Target: F-box domain-containing protein from Brassicaceae

Target sequence: MASSSSPPSVNWAELPAELISLILIRLTTVEILNNAQKVCRSWRLVCKQPSMFRKIDMRNNGTVGYFKDKMCRHAVDLSEGGLVEISMEHYGDDRLLSYIAERSSNLRRLRLAMTHPLTSKGFVNAVMKFPLLEDLEIFHGYPGFDLKTIGQSCPLLKTLKLNRPFLTSPVKYDDEALAIAETMPNLRHLELFGNRLTNSGLNAILDNCLHLEHLDIRRCFNIHLVRDLEKRCSERIRDFKRPDDSTADSSYHVTSDTDSSEEDDDFCSDDSDDNAYYLLE

Starting minibinder sequence: KKKTRAELLAEAERLEKKVDKSFFRYDKLKAQKGDSPATKKQAKKVRKQMKKLAKLYSKKVAKKLKGKSVQEQMDIVKDANWELEQRQ

Predicted complex (target, then binder):
């Protein structure tokens, strides 16, 4: 076989795998799976290495993506059990969470923002399978989870964020605060945005979470910071957000969508034989 | 005039983005206001969009939507989207 080669300019396909990896580690999961793996065969092989999927984040610059859970499942498969951090924003449900839990016992950070509604049972059953969990964040308006079971199952928790910006009920409810106080004494960072806890629940947390450095209780309207409680929080907590503090620095505001698109409107498609093609037939 | 497969895929992608946005608004409204009139209005909007999208996938998918909650319908269209991506 004759081989005649001119000295070629360096190109992306000829980079050593180590350099390809250094480039790829800077990309998001979406960029890896949609773009980088399609460059050439050598890039595809590096993109499929489990080390590329220690962290899964498919926020894609805030694009809404309830259809992205399939890409998430694929990335979890490619991680081969090595997943350490996952952030799901605008997608995910009980089934996806169960899928991750069955395959990712080394998970240390879980973020669920604006997912499909999770059942309390489905959420707790999944989180019990993450004994190494250090950081748990939920941003949505669902009521109560069994935090006692979660705290008992995840003894390494240092950060807990249970943010419910859309909950408006005035009902007083301390069960979550008491569960945190009982089972999560090593918390350093706690966010309970929009929580129904009272002064009693807050005092229980302060009594038992002695390492707390960050506390956000914005929109916790059943808390009334009297002089002693205010002093207690401000002296103990390095970063303290009070019930009435500004929310301008958060994504908790309601985003109005003024695009009432006329494109989706008035055609009730009648069941007729004039549909020529279907994507799944 | 009948659309090509490429045109149908582009239309499905466009509708998927609309369904995503509409379902996000529905989910926020339901969490904030329960089954209020605003939530019910948004539910009707997203159901209509999911029905339109499901008809691009197949008659079978569209029929599965009948009698289902908004969330069950979303699960059905997500499963259909997954099946379509597997065929690429």

All structures and binding effects described here were computed, not measured.

## Round 1: Lys59Asn/Glu83Lys/Leu84Phe

With Lys59Asn/Glu83Lys/Leu84Phe in the binder, predicted affinity was far lower than for the starting design, which remained the incumbent. The original residues had held the target's C-terminal tail: Lys59 in helix 3 lay against Tyr278, while in helix 4 Glu83 met Leu280 and Leu84 met Leu279 and Leu280. The variant could not be placed reliably, perhaps because this grip was disturbed.

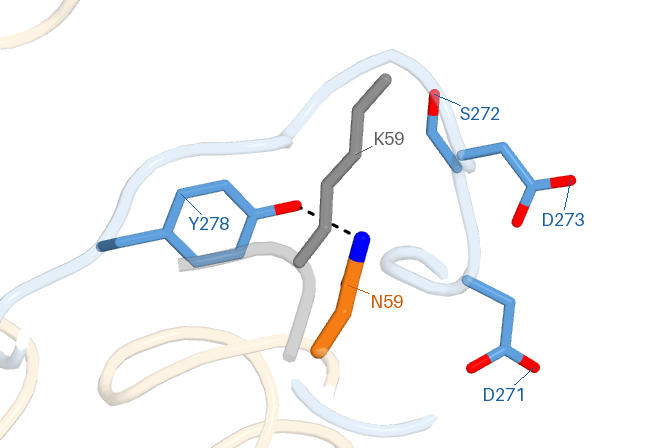
Lys59Asn near target Asp273 and Tyr278, with the old side chain gray, the new one orange and target residues blue. The close-ups each come from a single predicted structure, whose polar contacts are dashed; the discussion ignores those that don't recur across predictions.

## Round 2: Leu8Tyr/Glu16Tyr/Tyr57Met

The modelled interface deteriorated sharply with Leu8Tyr/Glu16Tyr/Tyr57Met. In helix 1, Leu8 had rested on target Tyr277 and Leu279, and Glu16 on target Phe67. Tyr57 in helix 2 had leaned on target Leu280 and formed backbone hydrogen bonds with the tail. No dependable binding mode emerged, and the mutations' effects could not be separated.

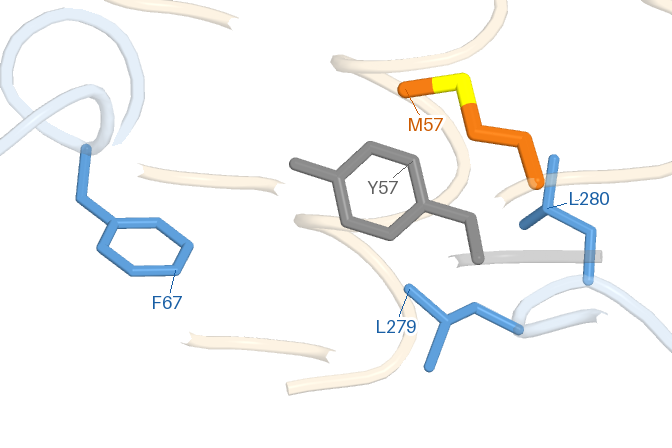
Tyr57Met with target Phe67, Leu279 and Leu280.

## Round 3: Lys2Tyr

Lys2Tyr alone was expected to reduce affinity greatly. Lys2, in the binder's N-terminal loop, had touched target Ala276, and the mutant had no convincing placement. Losing a positive charge near the acidic tail may have mattered, but that modest contact did not explain so large an effect.

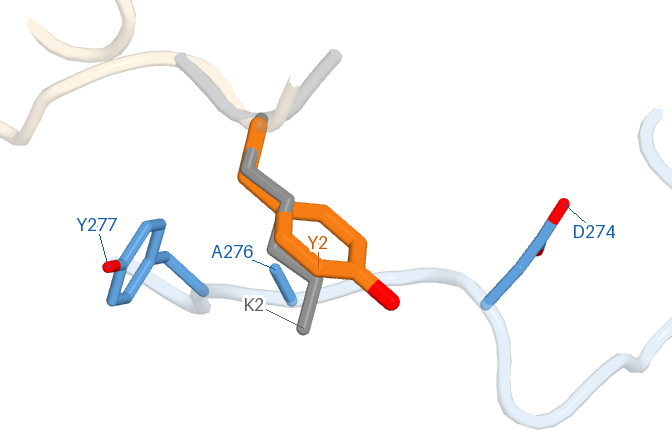
Lys2Tyr laid onto the incumbent's pose, near target Asp274, Ala276 and Tyr277.

## Round 4: Arg25Asp

Predicted affinity was also much lower with Arg25Asp. Arg25 in helix 1 had only grazed target Asp257, yet reversing its charge left the complex poorly defined. That stretch of the target is rich in carboxylates, so repulsion was a plausible cause.

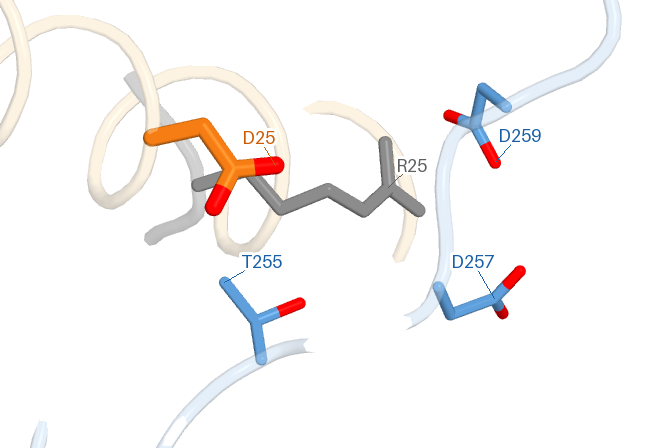
Arg25Asp beside target Thr255, Asp257 and Asp259.

## Round 5: Val19Ala/Gln71Leu/Leu84Phe

The modelled interface deteriorated with Val19Ala/Gln71Leu/Leu84Phe. Shortening Val19 in helix 1 removed its contact with target Phe67, and Phe84 kept target Leu279 but lost Leu280. Position 71 made no lasting contact in either form. The binder shifted, gaining contacts with target Pro117, His140 and Tyr278 while loosening its hold on Tyr66 and Leu279, apparently a poor exchange.

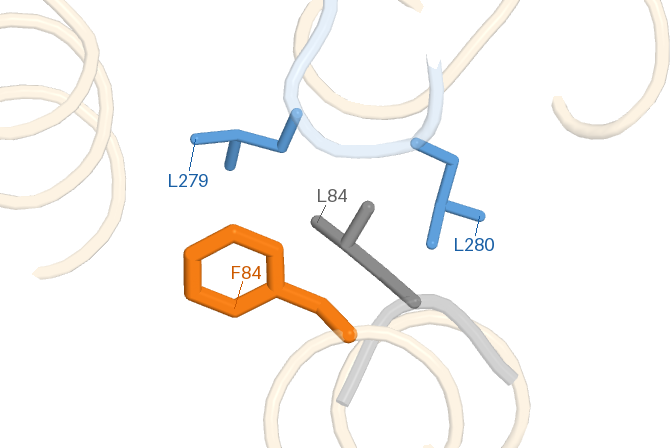
Leu84Phe with target Leu279 and Leu280.

## Round 6: Leu56His/Asn81Gly/Glu83Pro

Leu56His/Asn81Gly/Glu83Pro gave far lower predicted affinity. The backbone of Leu56 had hydrogen-bonded to target Leu279, while Asn81 and Glu83 had lain against target Phe67 and Leu280, respectively. Glycine and proline both tend to destabilize helices, so damage to helix 4 could explain why no reliable complex appeared.

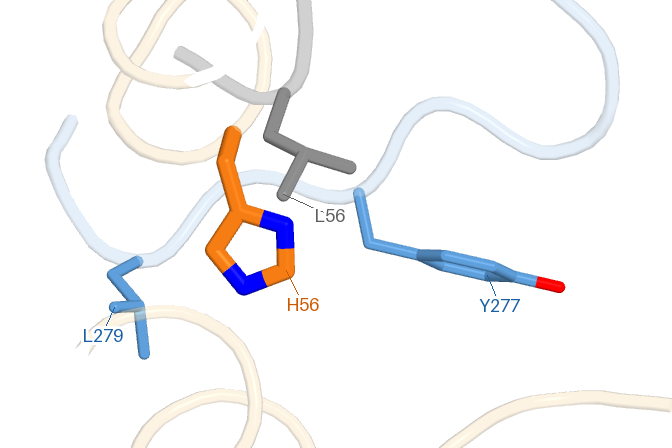
Leu56His near target Tyr277 and Leu279.

## Round 7: Asp20Ser/Arg25Lys/Asn81Leu

Asp20Ser/Arg25Lys/Asn81Leu was expected to reduce affinity. Asp20 in helix 1 had contacted the target from Val64 to Phe67 and hydrogen-bonded to the Tyr66 backbone; serine here merely rested on Tyr66. Lys25 remained peripheral, and Leu81 still met target Phe67. Elsewhere, helix 4 lost its packing against target Tyr66 and the salt bridge from Asp75 to target Arg95, which may have contributed.

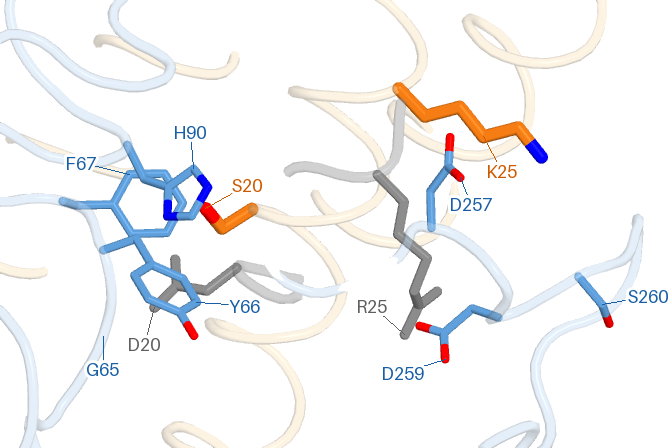
Asp20Ser/Arg25Lys with target Tyr66, Phe67, Asp257 and Ser260.

## Round 8: Phe23Val/Asp79Gln/Arg87Met

With Phe23Val/Asp79Gln/Arg87Met, the modelled interface deteriorated severely. The ring of Phe23 in helix 1 had sat against target Tyr66 and His116, a span that valine would struggle to cover. In helix 4, Arg87 had contacted target Leu280 and hydrogen-bonded to its backbone, while Asp79 only skimmed target Lys70. The variant's placement was too uncertain to show which loss mattered.

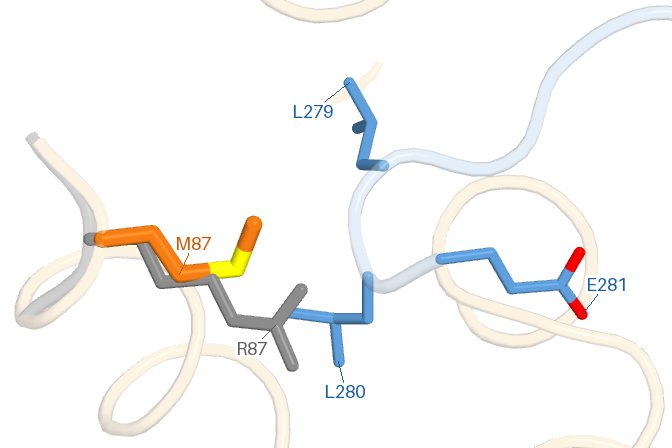
Arg87Met laid onto the incumbent's pose, beside target Leu279, Leu280 and Glu281.

## Round 9: Arg25Ala/Leu53Met/Asn81Val

Predicted affinity was lower for Arg25Ala/Leu53Met/Asn81Val. The binder adopted a different pose in which none of the new side chains engaged the target consistently. Target Phe67 thus lost its packing with binder Asn81 and a light touch from Leu53, a possible reason for the decline.

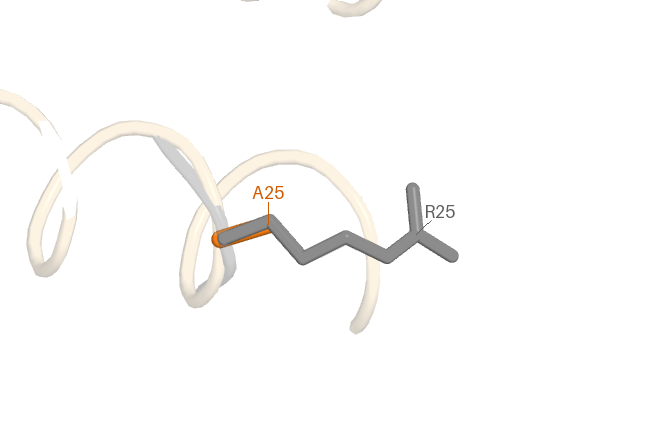
Arg25Ala, with the old binder laid onto the new pose and no target residue close enough to draw.

## Round 10: Asp20Ser/Lys78Met/Glu85Trp

The modelled interface improved greatly with Asp20Ser/Lys78Met/Glu85Trp, and this variant became the incumbent. Near the end of helix 4, Glu85 had made no stable contact, whereas tryptophan reached target Leu33, Asn34 and Met71 and hydrogen-bonded to Asn34. Met78 gave up lysine's salt bridge to target Asp69 but stayed against Tyr66 and Phe67, aromatic neighbours suited to a nonpolar chain. Ser20 kept the hydrogen bond to the target Tyr66 backbone, and as the pose shifted, binder Lys17 met target Val64.

The new surface covered by Trp85 offered a likely explanation, although no variant isolated it. Asp20Ser had also appeared in Round 7, so it did not ensure a gain.

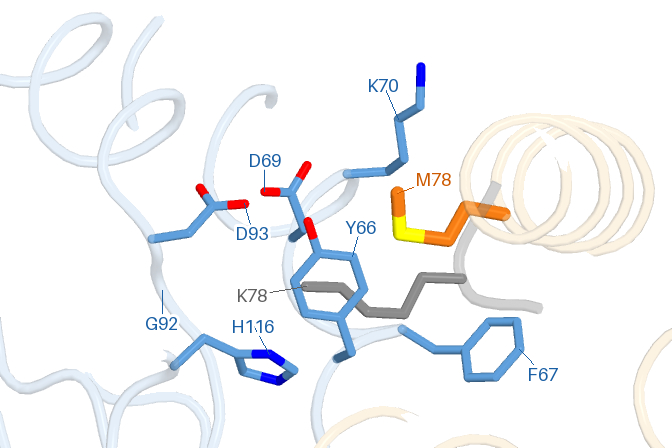
Lys78Met among target Tyr66, Phe67, Asp69 and Lys70.

## Round 11: Leu53Gly

Against the new incumbent, Leu53Gly was expected to reduce affinity steeply. Leu53 had only brushed target Phe67, yet the glycine variant found no well-defined pose. The leucine may have mattered mainly for supporting helix 2 and the binder's fold.

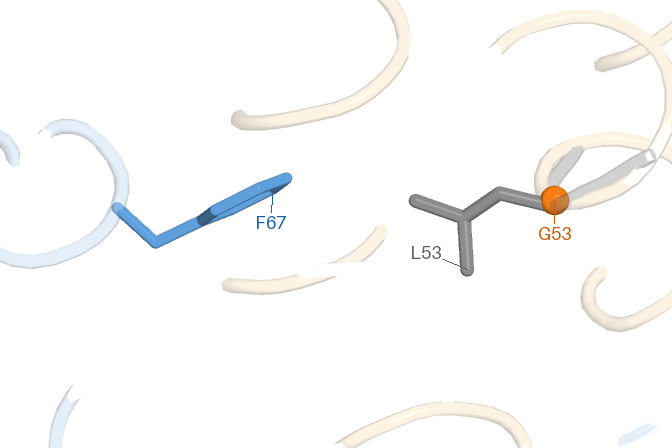
Leu53Gly laid onto the incumbent's pose, near target Phe67.

## Round 12: Lys21Gln

Lys21Gln left predicted affinity essentially unchanged and was not kept. Lys21 in helix 1 had formed a salt bridge with target Glu262, and glutamine found no regular partner. That ion pair therefore seemed dispensable, as solvent-exposed ones often are.

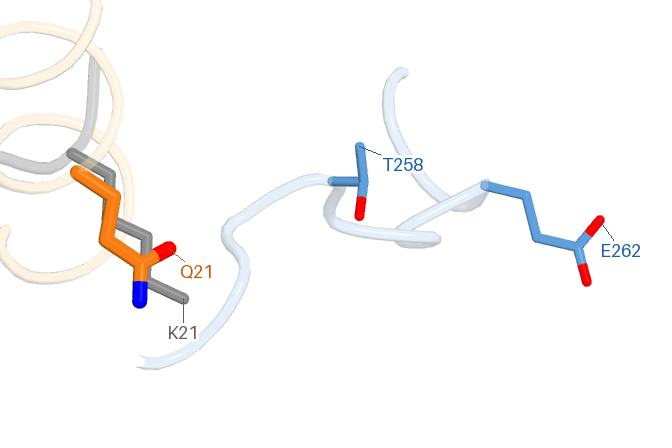
Lys21Gln with target Thr258 and Glu262.

## Round 13: Leu8Thr/Lys21Tyr/Asn81Phe

Leu8Thr/Lys21Tyr/Asn81Phe made the modelled interface deteriorate markedly. The binder sat differently, although Thr8 still met target Tyr277 and Leu279. Tyr21 traded the salt bridge for contacts with target His90, Met114 and Ser256, including a hydrogen bond to His90, and Phe81 lay on target Pro117 instead of Phe67. A bulky ring at position 81 may not have fitted the earlier arrangement.

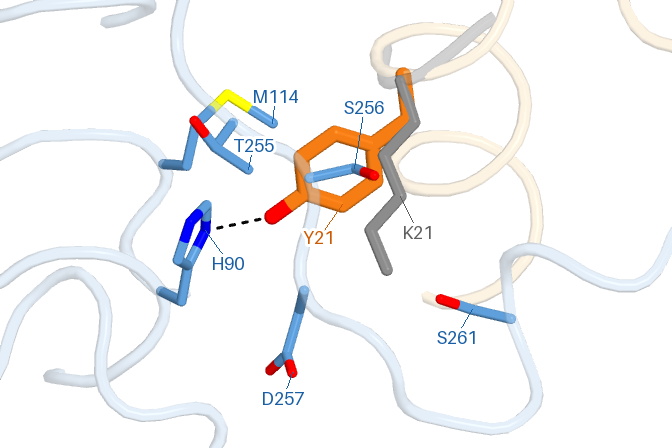
Lys21Tyr near target His90, Met114 and Ser256, with the old binder laid onto the new pose.

## Round 14: Glu11Arg/Glu16Gly/Lys28Tyr

Predicted affinity stayed about level with Glu11Arg/Glu16Gly/Lys28Tyr, all in helix 1, and the incumbent stood. Where Lys28 had made only glancing contact, tyrosine settled against target His116 and Pro117 and hydrogen-bonded to the Thr115 backbone. Gly16 lost most of the contact with target Phe67, and position 11 remained unengaged. A gain and a loss may have cancelled.

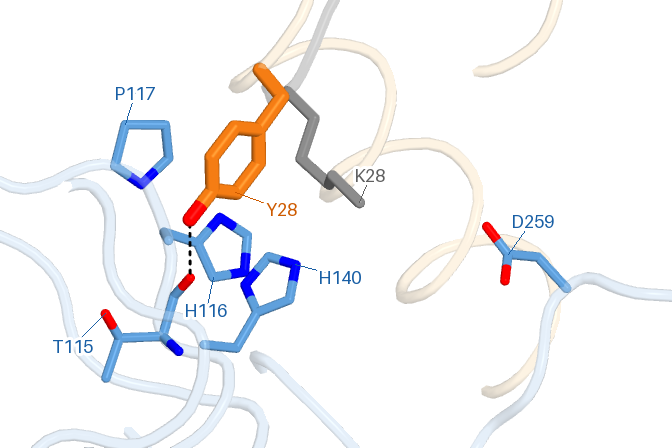
Lys28Tyr with target Thr115, His116 and Pro117.

## Round 15: Trp82Phe

Trp82Phe gave much lower predicted affinity. Trp82 in helix 4 had covered Lys70, Met71 and His74 along a target helix, and with phenylalanine the binder could no longer be positioned with confidence. Aromatic character alone seemed insufficient; the site probably needed the larger indole.

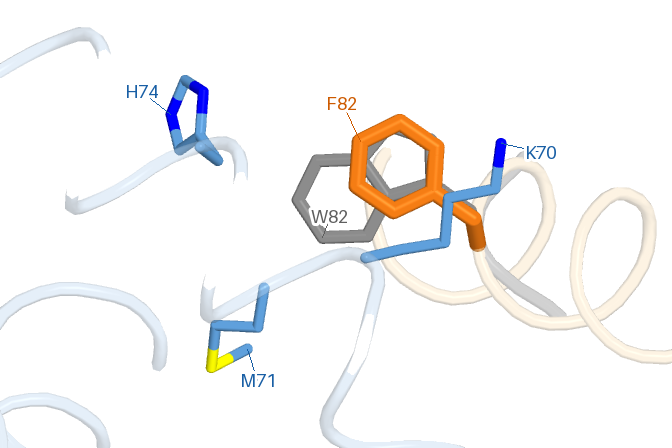
Trp82Phe laid onto the incumbent's pose, against target Lys70, Met71 and His74.

## Round 16: Asp27Asn

Asp27Asn was expected to enhance affinity and was carried forward. This helix 1 position kept its hydrogen bond to target His116 and lost its packing against Pro117, so its contacts did not explain the gain. Removing a negative charge may have helped, given the target's acidic C-terminal region.

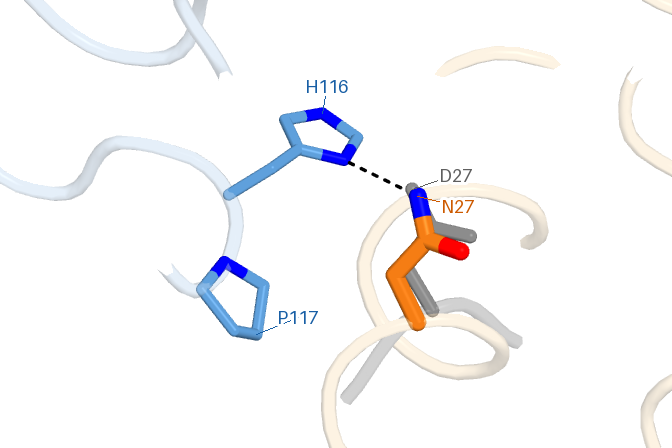
Asp27Asn beside target His116 and Pro117.

## The final design

The best design carried Asp20Ser/Asp27Asn/Lys78Met/Glu85Trp. Its interface was confidently modelled, and its predicted affinity was far higher than at the start.

Final sequence: KKKTRAELLAEAERLEKKVSKSFFRYNKLKAQKGDSPATKKQAKKVRKQMKKLAKLYSKKVAKKLKGKSVQEQMDIVMDANWELWQRQ

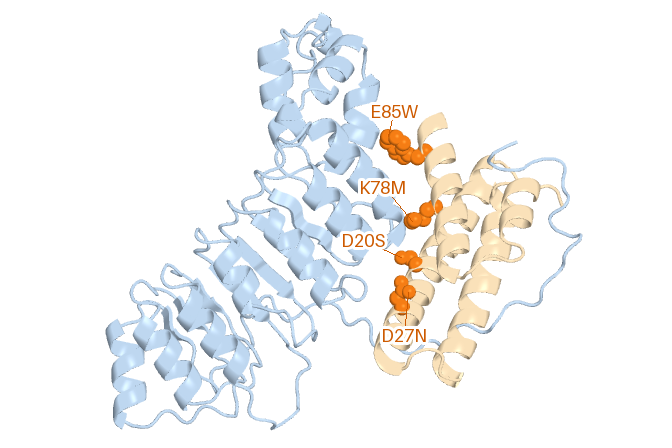
The final complex, with the target pale blue, the binder pale orange and the side chains that differ from the start as orange spheres.

## What this target wants from a binder

The predictions favored a largely nonpolar surround for target Tyr66 and Phe67, supplied by binder Val19, Phe23, Leu53, Met74, Val77 and Met78, with Ser20 hydrogen-bonding to the backbone. Binder Asn81 also lined this site; every variant replacing it fared worse, though each carried other mutations. At target His116, a neutral amide at binder position 27 was preferred to a carboxylate.

In helix 4, the models favored large aromatics: Trp82 over target Lys70, Met71 and His74, and probably Trp85 at target Leu33, Asn34 and Met71. Nearby, acidic binder residues Asp75 and Asp79 paired with target Arg95 and Lys70. The target's tail, from Tyr277 to Leu280, was held by binder leucines 8, 9 and 84, backbone pairing from Leu56 and Tyr57, and hydrogen bonds from Arg5 and Arg87.

The clearest things to avoid in the binder, by prediction, were tyrosine at position 2, aspartate at 25, glycine at 53 and phenylalanine at 82. Combinations that altered the tail-holding residues also consistently lowered predicted affinity, even when they made new contacts elsewhere.